Designing an antibody against a putative excisionase DNA-binding domain

The target was a putative DNA-binding domain of the excisionase family, from Intrasporangiaceae.

Target sequence: MSEQPTTRAIYVSLSEAAKCLSVSVKTVRRLIADGVIAGYRVGPKSLRVKVDDLENVGKRIPSANWHRLR

The binder was an antibody Fv, a pair of heavy-chain and light-chain variable domains.

Starting design: VH: EVQLQQSGPELVKPGASVKMSCKASGYTLTDYNINWVKQSHGKSLEWIGRIYPDDGDTFYNQKFKGKATLTVDKSSRTAHMELRSLTSADSALYFCVRLDISDDDLKEYWGQGTTVTVSS VL: DILLTQSPAILSVSPGERVSFSCRASQSIPEALHWYQQRTNGSPRLVIKYANTLESGIPSRFSGSGSGTDFTLSINSVESEDIADYYCQQAAYPPRTFGGGTKLEIK

The two are predicted to dock like this:
Amino acid sequence: MSEQPTTRAIYVSLSEAAKCLSVSVKTVRRLIADGVIAGYRVGPKSLRVKVDDLENVGKRIPSANWHRLR
Amino acid sequence: EVQLQQSGPELVKPGASVKMSCKASGYTLTDYNINWVKQSHGKSLEWIGRIYPDDGDTFYNQKFKGKATLTVDKSSRTAHMELRSLTSADSALYFCVRLDISDDDLKEYWGQGTTVTVSS
Amino acid sequence: DILLTQSPAILSVSPGERVSFSCRASQSIPEALHWYQQRTNGSPRLVIKYANTLESGIPSRFSGSGSGTDFTLSINSVESEDIADYYCQQAAYPPRTFGGGTKLEIK
């Protein structure tokens, strides 16, 4: 019951991000490596992405990068 | 720990080409890419491009298209950059930069740099 | 290309003082703004990633802040080992670009 302080969780795992974007986890890793989306360390050795960044991917991906990242 | 060993200094004449190498020591199970960065006199840094060794996928800074060619020899795990039609403007220190990506972390490793000096 | 302007070119401070490095982007960028340290004869080393996240192994006296076009790297209490050139880099919009650097001197 006692939930949350202030902000809600806005980070998802790379697997969850892949599902949201309908791509492979390998593609999500490459999106992070290429800087298309930010990767955040949340806790020890836990890489995550922000939900807001997933919502904006279609708006900001140049077609050339999209084709290469699959 | 991953370490990147770059090839030694190059002294070359204008108009020639040079090919430098970047070899990783250590082992990784994750996907990765190799980026190349130019550092000129006055210490400015310019990103040249990157290659994914797994499938050879490349992406270049438009500024370096036609100047730089990135390749990888998968059997030796060695990345190469070739610079063609050298001029004095190409004299610089060139770094390779490896990015290892996993579900747990994003790790970045820099080579020691290869100095290219173009002189007549 | 995104232009990153770093100022000042040289920061000269006494040991123990707080210092701040400025990086301004030519247009608004997402948080993919990174800070690098390069000591004399060394390779660049990542210090802060994604504007405000401290890289593993970097002393906690380093911090980053900012968003949009204005970003800041700070060292709370400068030590002699912090003598280096500092660069910002954006990775939000290809190609990746770097700022021109700020040299930190002690004294």

Residues are numbered sequentially along each chain, not by an antibody convention. The target site took in a helix bearing Lys26, Arg29, Arg30, Ile32, Ala33 and Asp34, the loop from Gly35 to Gly39, strand residues including Arg41 and Leu47, and, further along the chain, Arg60, Ile61 and Arg68. All structures and binding effects described here were computed predictions, not experimental measurements. Each candidate was made from the best design so far and compared with it.

The first candidate had phenylalanine in place of heavy-chain Ile101, in CDR-H3, and the predicted effect was negative. The isoleucine had rested against target Arg29 and Ala33. The mutant could not be placed reliably, but a rigid ring may have been too bulky for a spot so close to the helix.

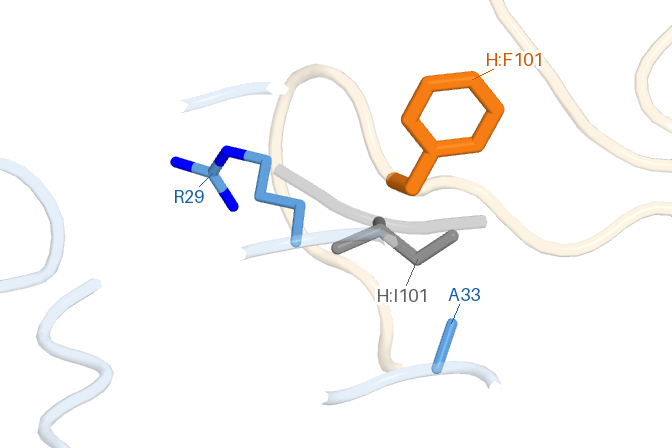
Phenylalanine in place of heavy-chain Ile101 near target Arg29 and Ala33, with the old side chain gray, the new one orange and target residues blue. Dashes in these pictures mark polar contacts in a single prediction; a bond that most other predictions lack is treated as absent in the text.

Phenylalanine in place of heavy-chain Asp57 (CDR-H2), together with tyrosine in place of heavy-chain Asp104 (CDR-H3), had a strongly negative predicted effect. Asp57 had grazed target Arg30 and Arg68, and Asp104 had lain against target Lys45. No trustworthy pose emerged. Removing acids beside basic residues was a plausible cause, though neither mutation could be blamed individually.

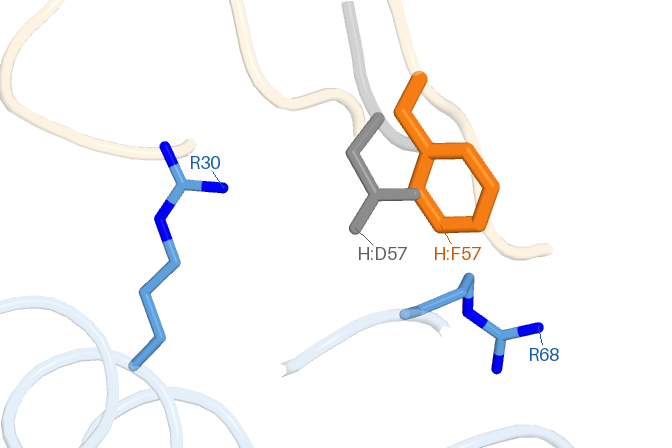
Phenylalanine in place of heavy-chain Asp57, laid onto the earlier design's pose, with target Arg30 and Arg68.

With lysine in place of light-chain Arg96, in CDR-L3, the predicted effect was neutral. Both side chains hydrogen-bonded to the backbone of target Ala33, suggesting that either long, positively charged donor could serve. Arginine stayed.

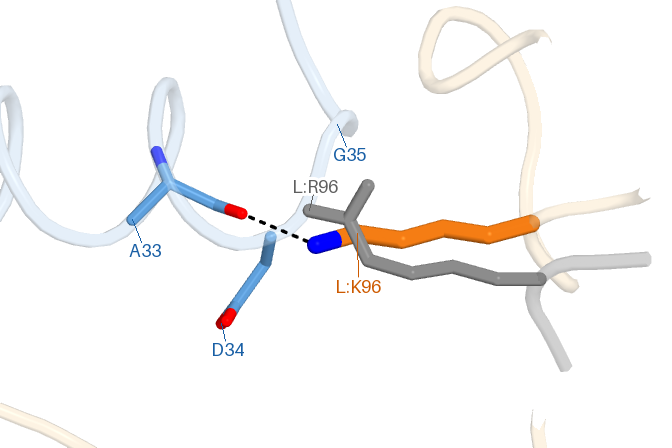
Lysine in place of light-chain Arg96, with target Ala33, Asp34 and Gly35.

Tyrosine in place of heavy-chain Phe59, in CDR-H2, made no appreciable difference to the prediction. The phenylalanine had packed against target Arg68, whereas the tyrosine only brushed target Asn65. That packing apparently contributed little, and the mutation was not kept.

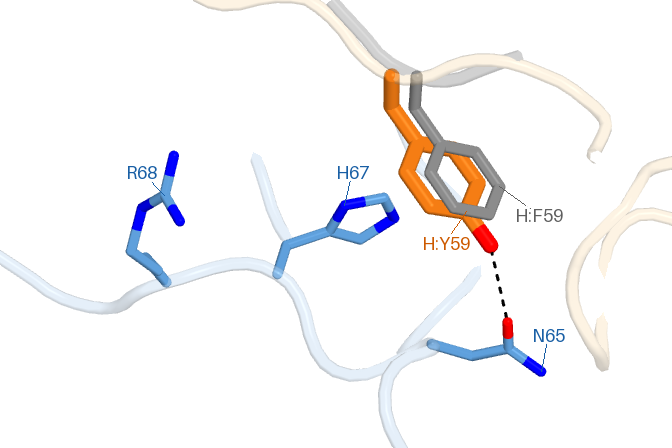
Tyrosine in place of heavy-chain Phe59, with target Asn65, His67 and Arg68.

The next candidate carried serine in place of heavy-chain Asp55, also in CDR-H2. Its predicted effect was large and negative. The aspartate had formed a salt bridge with target Arg30, and without it the binding mode became uncertain. Serine is polar but uncharged, so the charge itself probably mattered.

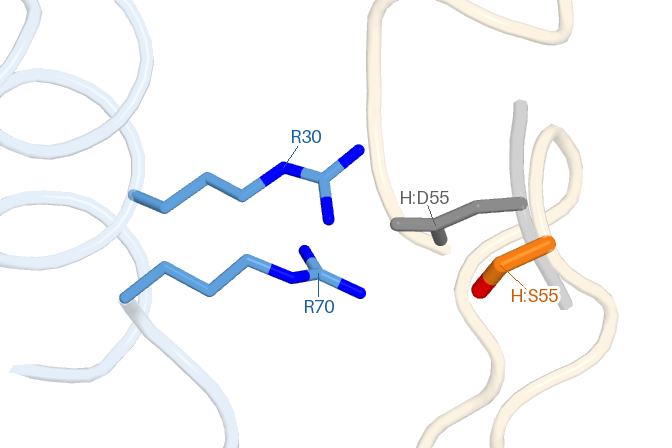
Serine in place of heavy-chain Asp55, laid onto the earlier design's pose, with target Arg30 and Arg70.

Arginine in place of heavy-chain Tyr52 (CDR-H2) was paired with lysine in place of light-chain Arg96, and the predicted effect was sharply negative. Tyr52 had packed against target Arg30 and Asp34 and hydrogen-bonded to Asp34; the mutant had no dependable pose. Since the lysine alone had been neutral, suspicion fell on the new arginine, which replaced the ring with a positive charge near target Arg30.

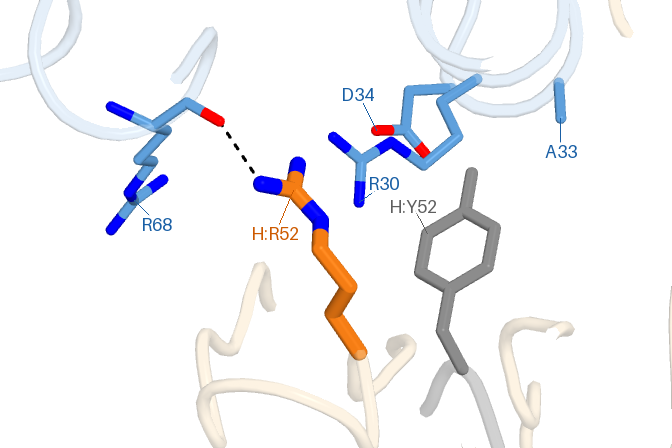
Arginine in place of heavy-chain Tyr52, with target Arg30, Ala33, Asp34 and Arg68.

A negative predicted effect followed from asparagine in place of heavy-chain Ile101 with proline in place of heavy-chain Leu106, both in CDR-H3. Ile101 had packed on the helix, while Leu106 had just reached target Ile32 and Leu47. The new contacts could not be established. A polar amide may have suited the site poorly, or proline may have distorted the loop.

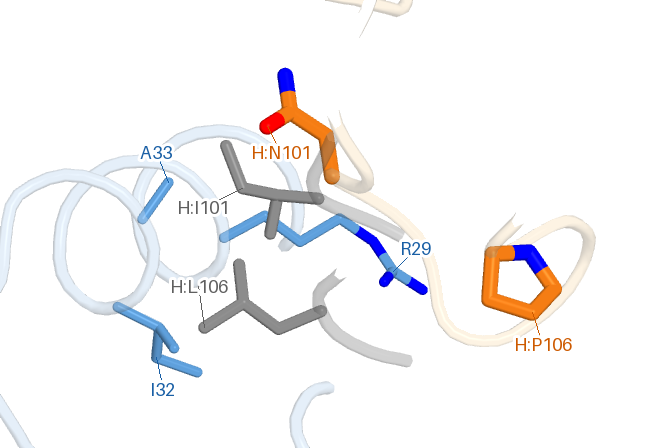
Asparagine in place of heavy-chain Ile101 and proline in place of heavy-chain Leu106, with target Arg29, Ile32 and Ala33.

For alanine in place of light-chain Ser56, in CDR-L2, the predicted effect was negligible. Neither residue made lasting contact with the target, so losing the hydroxyl probably changed little at the interface. The starting design remained the best so far.

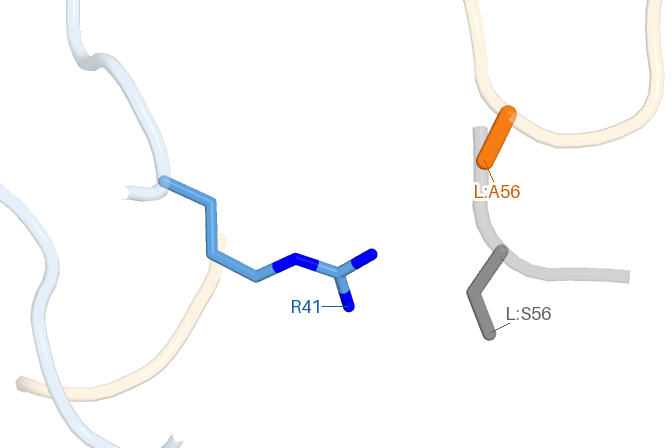
Alanine in place of light-chain Ser56, with target Arg41.

Valine in place of heavy-chain Ile101, combined with glycine in place of light-chain Ala92 (CDR-L3), had a positive predicted effect. The valine kept the packing against target Arg29 and Ala33 and added Ile32. The alanine had skimmed target Gly35, and the glycine also came lightly against Val36 and Arg60. Elsewhere, heavy-chain Asn33 gained a hydrogen bond to target Asp34, and heavy-chain Tyr52 gained one to the backbone of target Arg30. That arginine formed a salt bridge with heavy-chain Asp57 and lost the one with heavy-chain Asp54. Smaller side chains may have let the antibody settle closer, though the contributions could not be separated. Both mutations were carried forward.

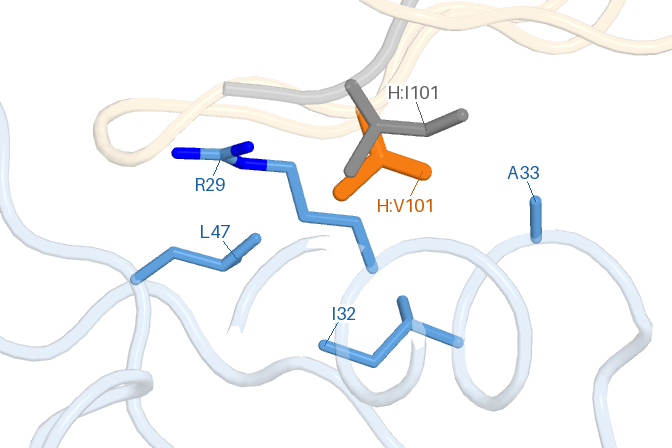
Valine in place of heavy-chain Ile101, with target Arg29, Ile32, Ala33 and Leu47.

Next came phenylalanine in place of heavy-chain Tyr52, for which the predicted effect was strongly negative. The ring still lay against target Arg30, but its packing on Asp34 disappeared, as did the hydrogen bonds to Asp34 and the Arg30 backbone. Arg30 also lost its salt bridges to heavy-chain Asp31 and Asp57, while regaining heavy-chain Asp54. Only a hydroxyl had been removed, which suggested that this group helped organize the surrounding network.

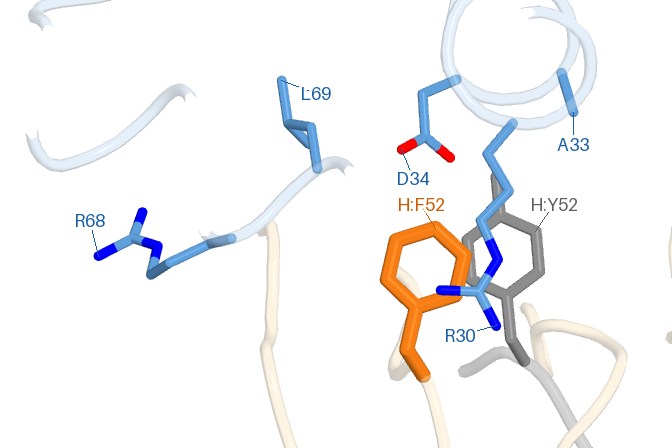
Phenylalanine in place of heavy-chain Tyr52, with target Arg30, Ala33, Asp34, Arg68 and Leu69.

With glutamine in place of heavy-chain Asp57, the predicted effect was negative by a wide margin. In the best design so far, this aspartate formed salt bridges with target Arg30 and Arg68 and packed against the latter. The mutant could not be positioned with confidence. As with the earlier phenylalanine, an uncharged residue seemed a poor substitute between arginines.

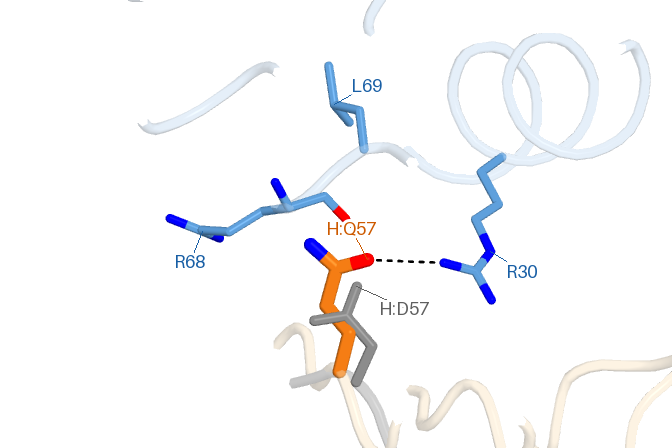
Glutamine in place of heavy-chain Asp57, with target Arg30, Arg68 and Leu69.

Leucine in place of light-chain Ala32, in CDR-L1, gave a positive predicted effect. The alanine had scarcely reached target Gly35, whereas the leucine packed along Val36, Ile37 and Ala38. Light-chain Pro94 also gained contact with target Ile61. The longer aliphatic side chain probably covered nonpolar loop surface that a methyl group could not. This candidate became the best design so far.

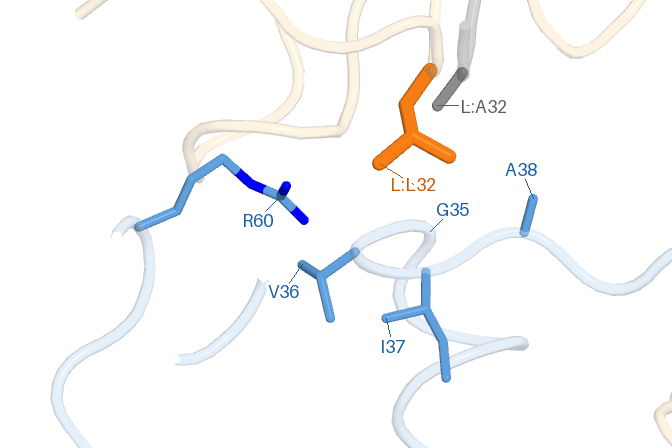
Leucine in place of light-chain Ala32, with target Gly35, Val36, Ile37, Ala38 and Arg60.

Another candidate combined lysine in place of heavy-chain Asp105 (CDR-H3) with lysine in place of light-chain Glu31 (CDR-L1). The predicted effect was about nil. Asp105 had packed against target Arg41 and formed a salt bridge with it, while the lysine only grazed Arg41 and Leu47. Light-chain position 31 had no persistent contact either way. Heavy-chain Leu106 gained packing on target Ile32 and Gly39, and heavy-chain Asp54 paired with target Arg30, perhaps offsetting the loss. Neither mutation was kept.

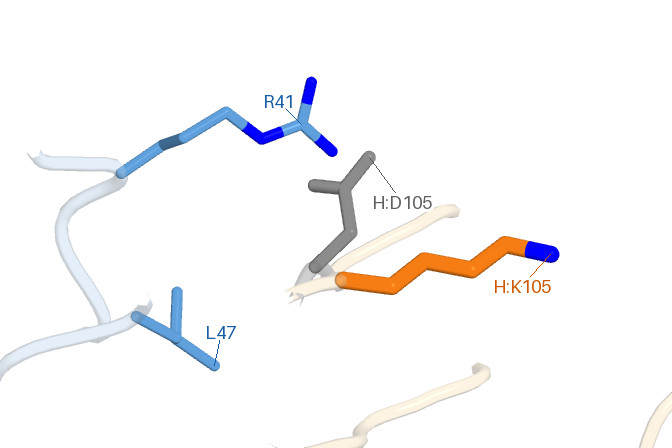
Lysine in place of heavy-chain Asp105, with target Arg41 and Leu47.

The predicted effect of asparagine in place of light-chain Pro94, in CDR-L3, was negative. The proline had sat against target Val36 and Ile61, and the asparagine made no stable contact. Gains by heavy-chain Asp54 and Leu106 evidently did not compensate. Proline probably offered both a nonpolar surface and a stiffer loop.

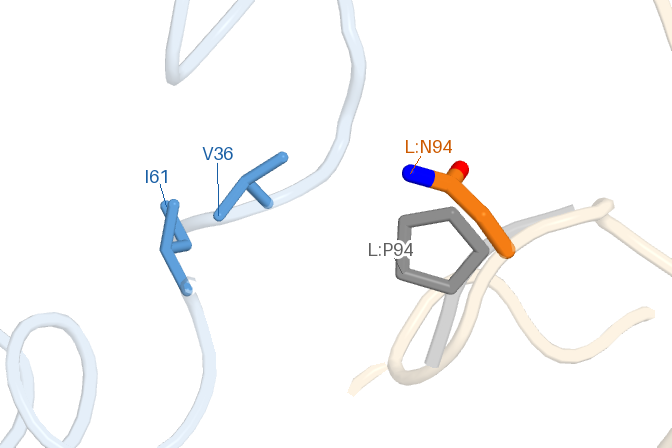
Asparagine in place of light-chain Pro94, with target Val36 and Ile61.

Tyrosine in place of heavy-chain Val101 had a negative predicted effect. Of the valine's target partners, Arg29, Ile32 and Ala33, only Ile32 remained. Heavy-chain Asp103 lost its backbone hydrogen bond to target Leu47, heavy-chain Asp105 lost its packing on target Arg41, and target Arg30 exchanged heavy-chain Asp31 for Asp54. Together with the earlier phenylalanine, this suggested that a ring here pushed CDR-H3 out of position.

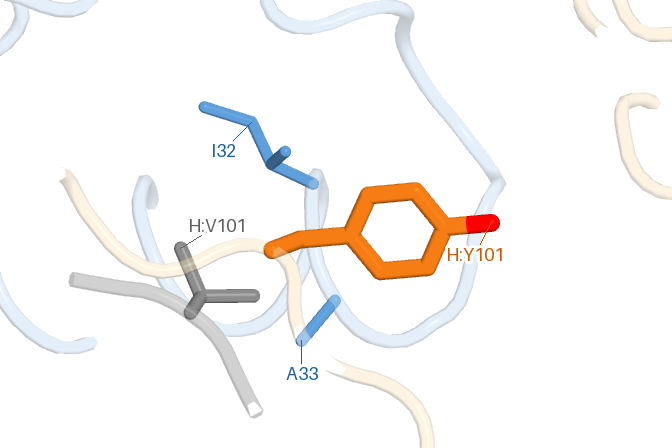
Tyrosine in place of heavy-chain Val101, with the old binder laid onto the new pose and target Ile32 and Ala33 drawn.

When histidine in place of heavy-chain Arg50 (CDR-H2) was joined by serine in place of light-chain Tyr93 (CDR-L3), the predicted effect was negative. The arginine's salt bridge to target Asp34 dwindled to a glancing contact, and the tyrosine's packing on target Arg60 vanished. Heavy-chain Asn33 shifted its hydrogen bond from target Asp34 to the Ala33 backbone, and heavy-chain Leu106 gained packing, but heavy-chain Tyr52 and light-chain Pro94 lost some. Either shorter side chain could have been responsible.

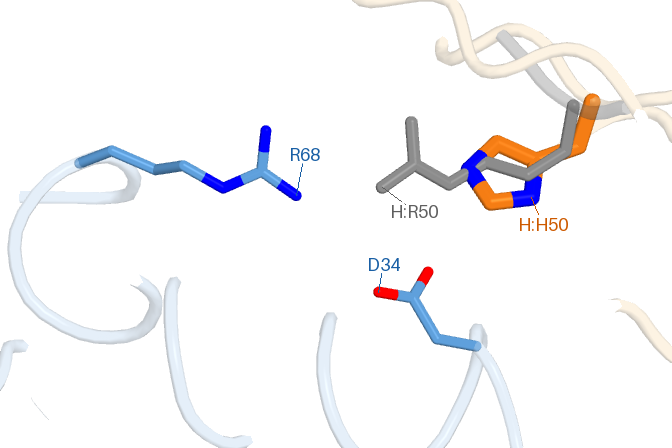
Histidine in place of heavy-chain Arg50, with target Asp34 and Arg68.

The best design overall carried valine in place of heavy-chain Ile101, glycine in place of light-chain Ala92 and leucine in place of light-chain Ala32. Its predicted binding was far better than that of the starting design, although confidence in the modelled interface was only moderate.

Final design: VH: EVQLQQSGPELVKPGASVKMSCKASGYTLTDYNINWVKQSHGKSLEWIGRIYPDDGDTFYNQKFKGKATLTVDKSSRTAHMELRSLTSADSALYFCVRLDVSDDDLKEYWGQGTTVTVSS VL: DILLTQSPAILSVSPGERVSFSCRASQSIPELLHWYQQRTNGSPRLVIKYANTLESGIPSRFSGSGSGTDFTLSINSVESEDIADYYCQQAGYPPRTFGGGTKLEIK

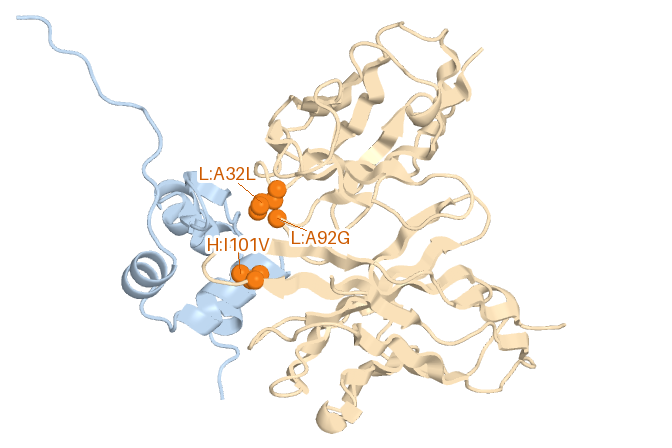
The whole final complex, with the target pale blue, the binder pale orange and side chains that differ from the start as orange spheres.

On the target helix, the predictions favored acids around Arg30, particularly heavy-chain Asp55 and Asp57, and tyrosine at heavy-chain position 52, hydrogen-bonded to Asp34 and the Arg30 backbone. Heavy-chain Arg50 paired with target Asp34 and heavy-chain Asp103 with target Arg29, though neither was tested alone. Against target Arg29, Ile32 and Ala33, a compact, branched aliphatic residue at heavy-chain position 101 was preferred.

On the light-chain side, the predictions favored nonpolar cover for the target loop: Leu32 against target Val36 to Ala38, and Pro94 against target Val36 and Ile61. Light-chain Gly92 and Tyr93 met target Arg60, and either arginine or lysine served at light-chain position 96. The changes to avoid were neutralizing heavy-chain Asp55 or Asp57, removing the hydroxyl of heavy-chain Tyr52, putting a ring at heavy-chain position 101, and trading light-chain Pro94 for a polar residue such as asparagine.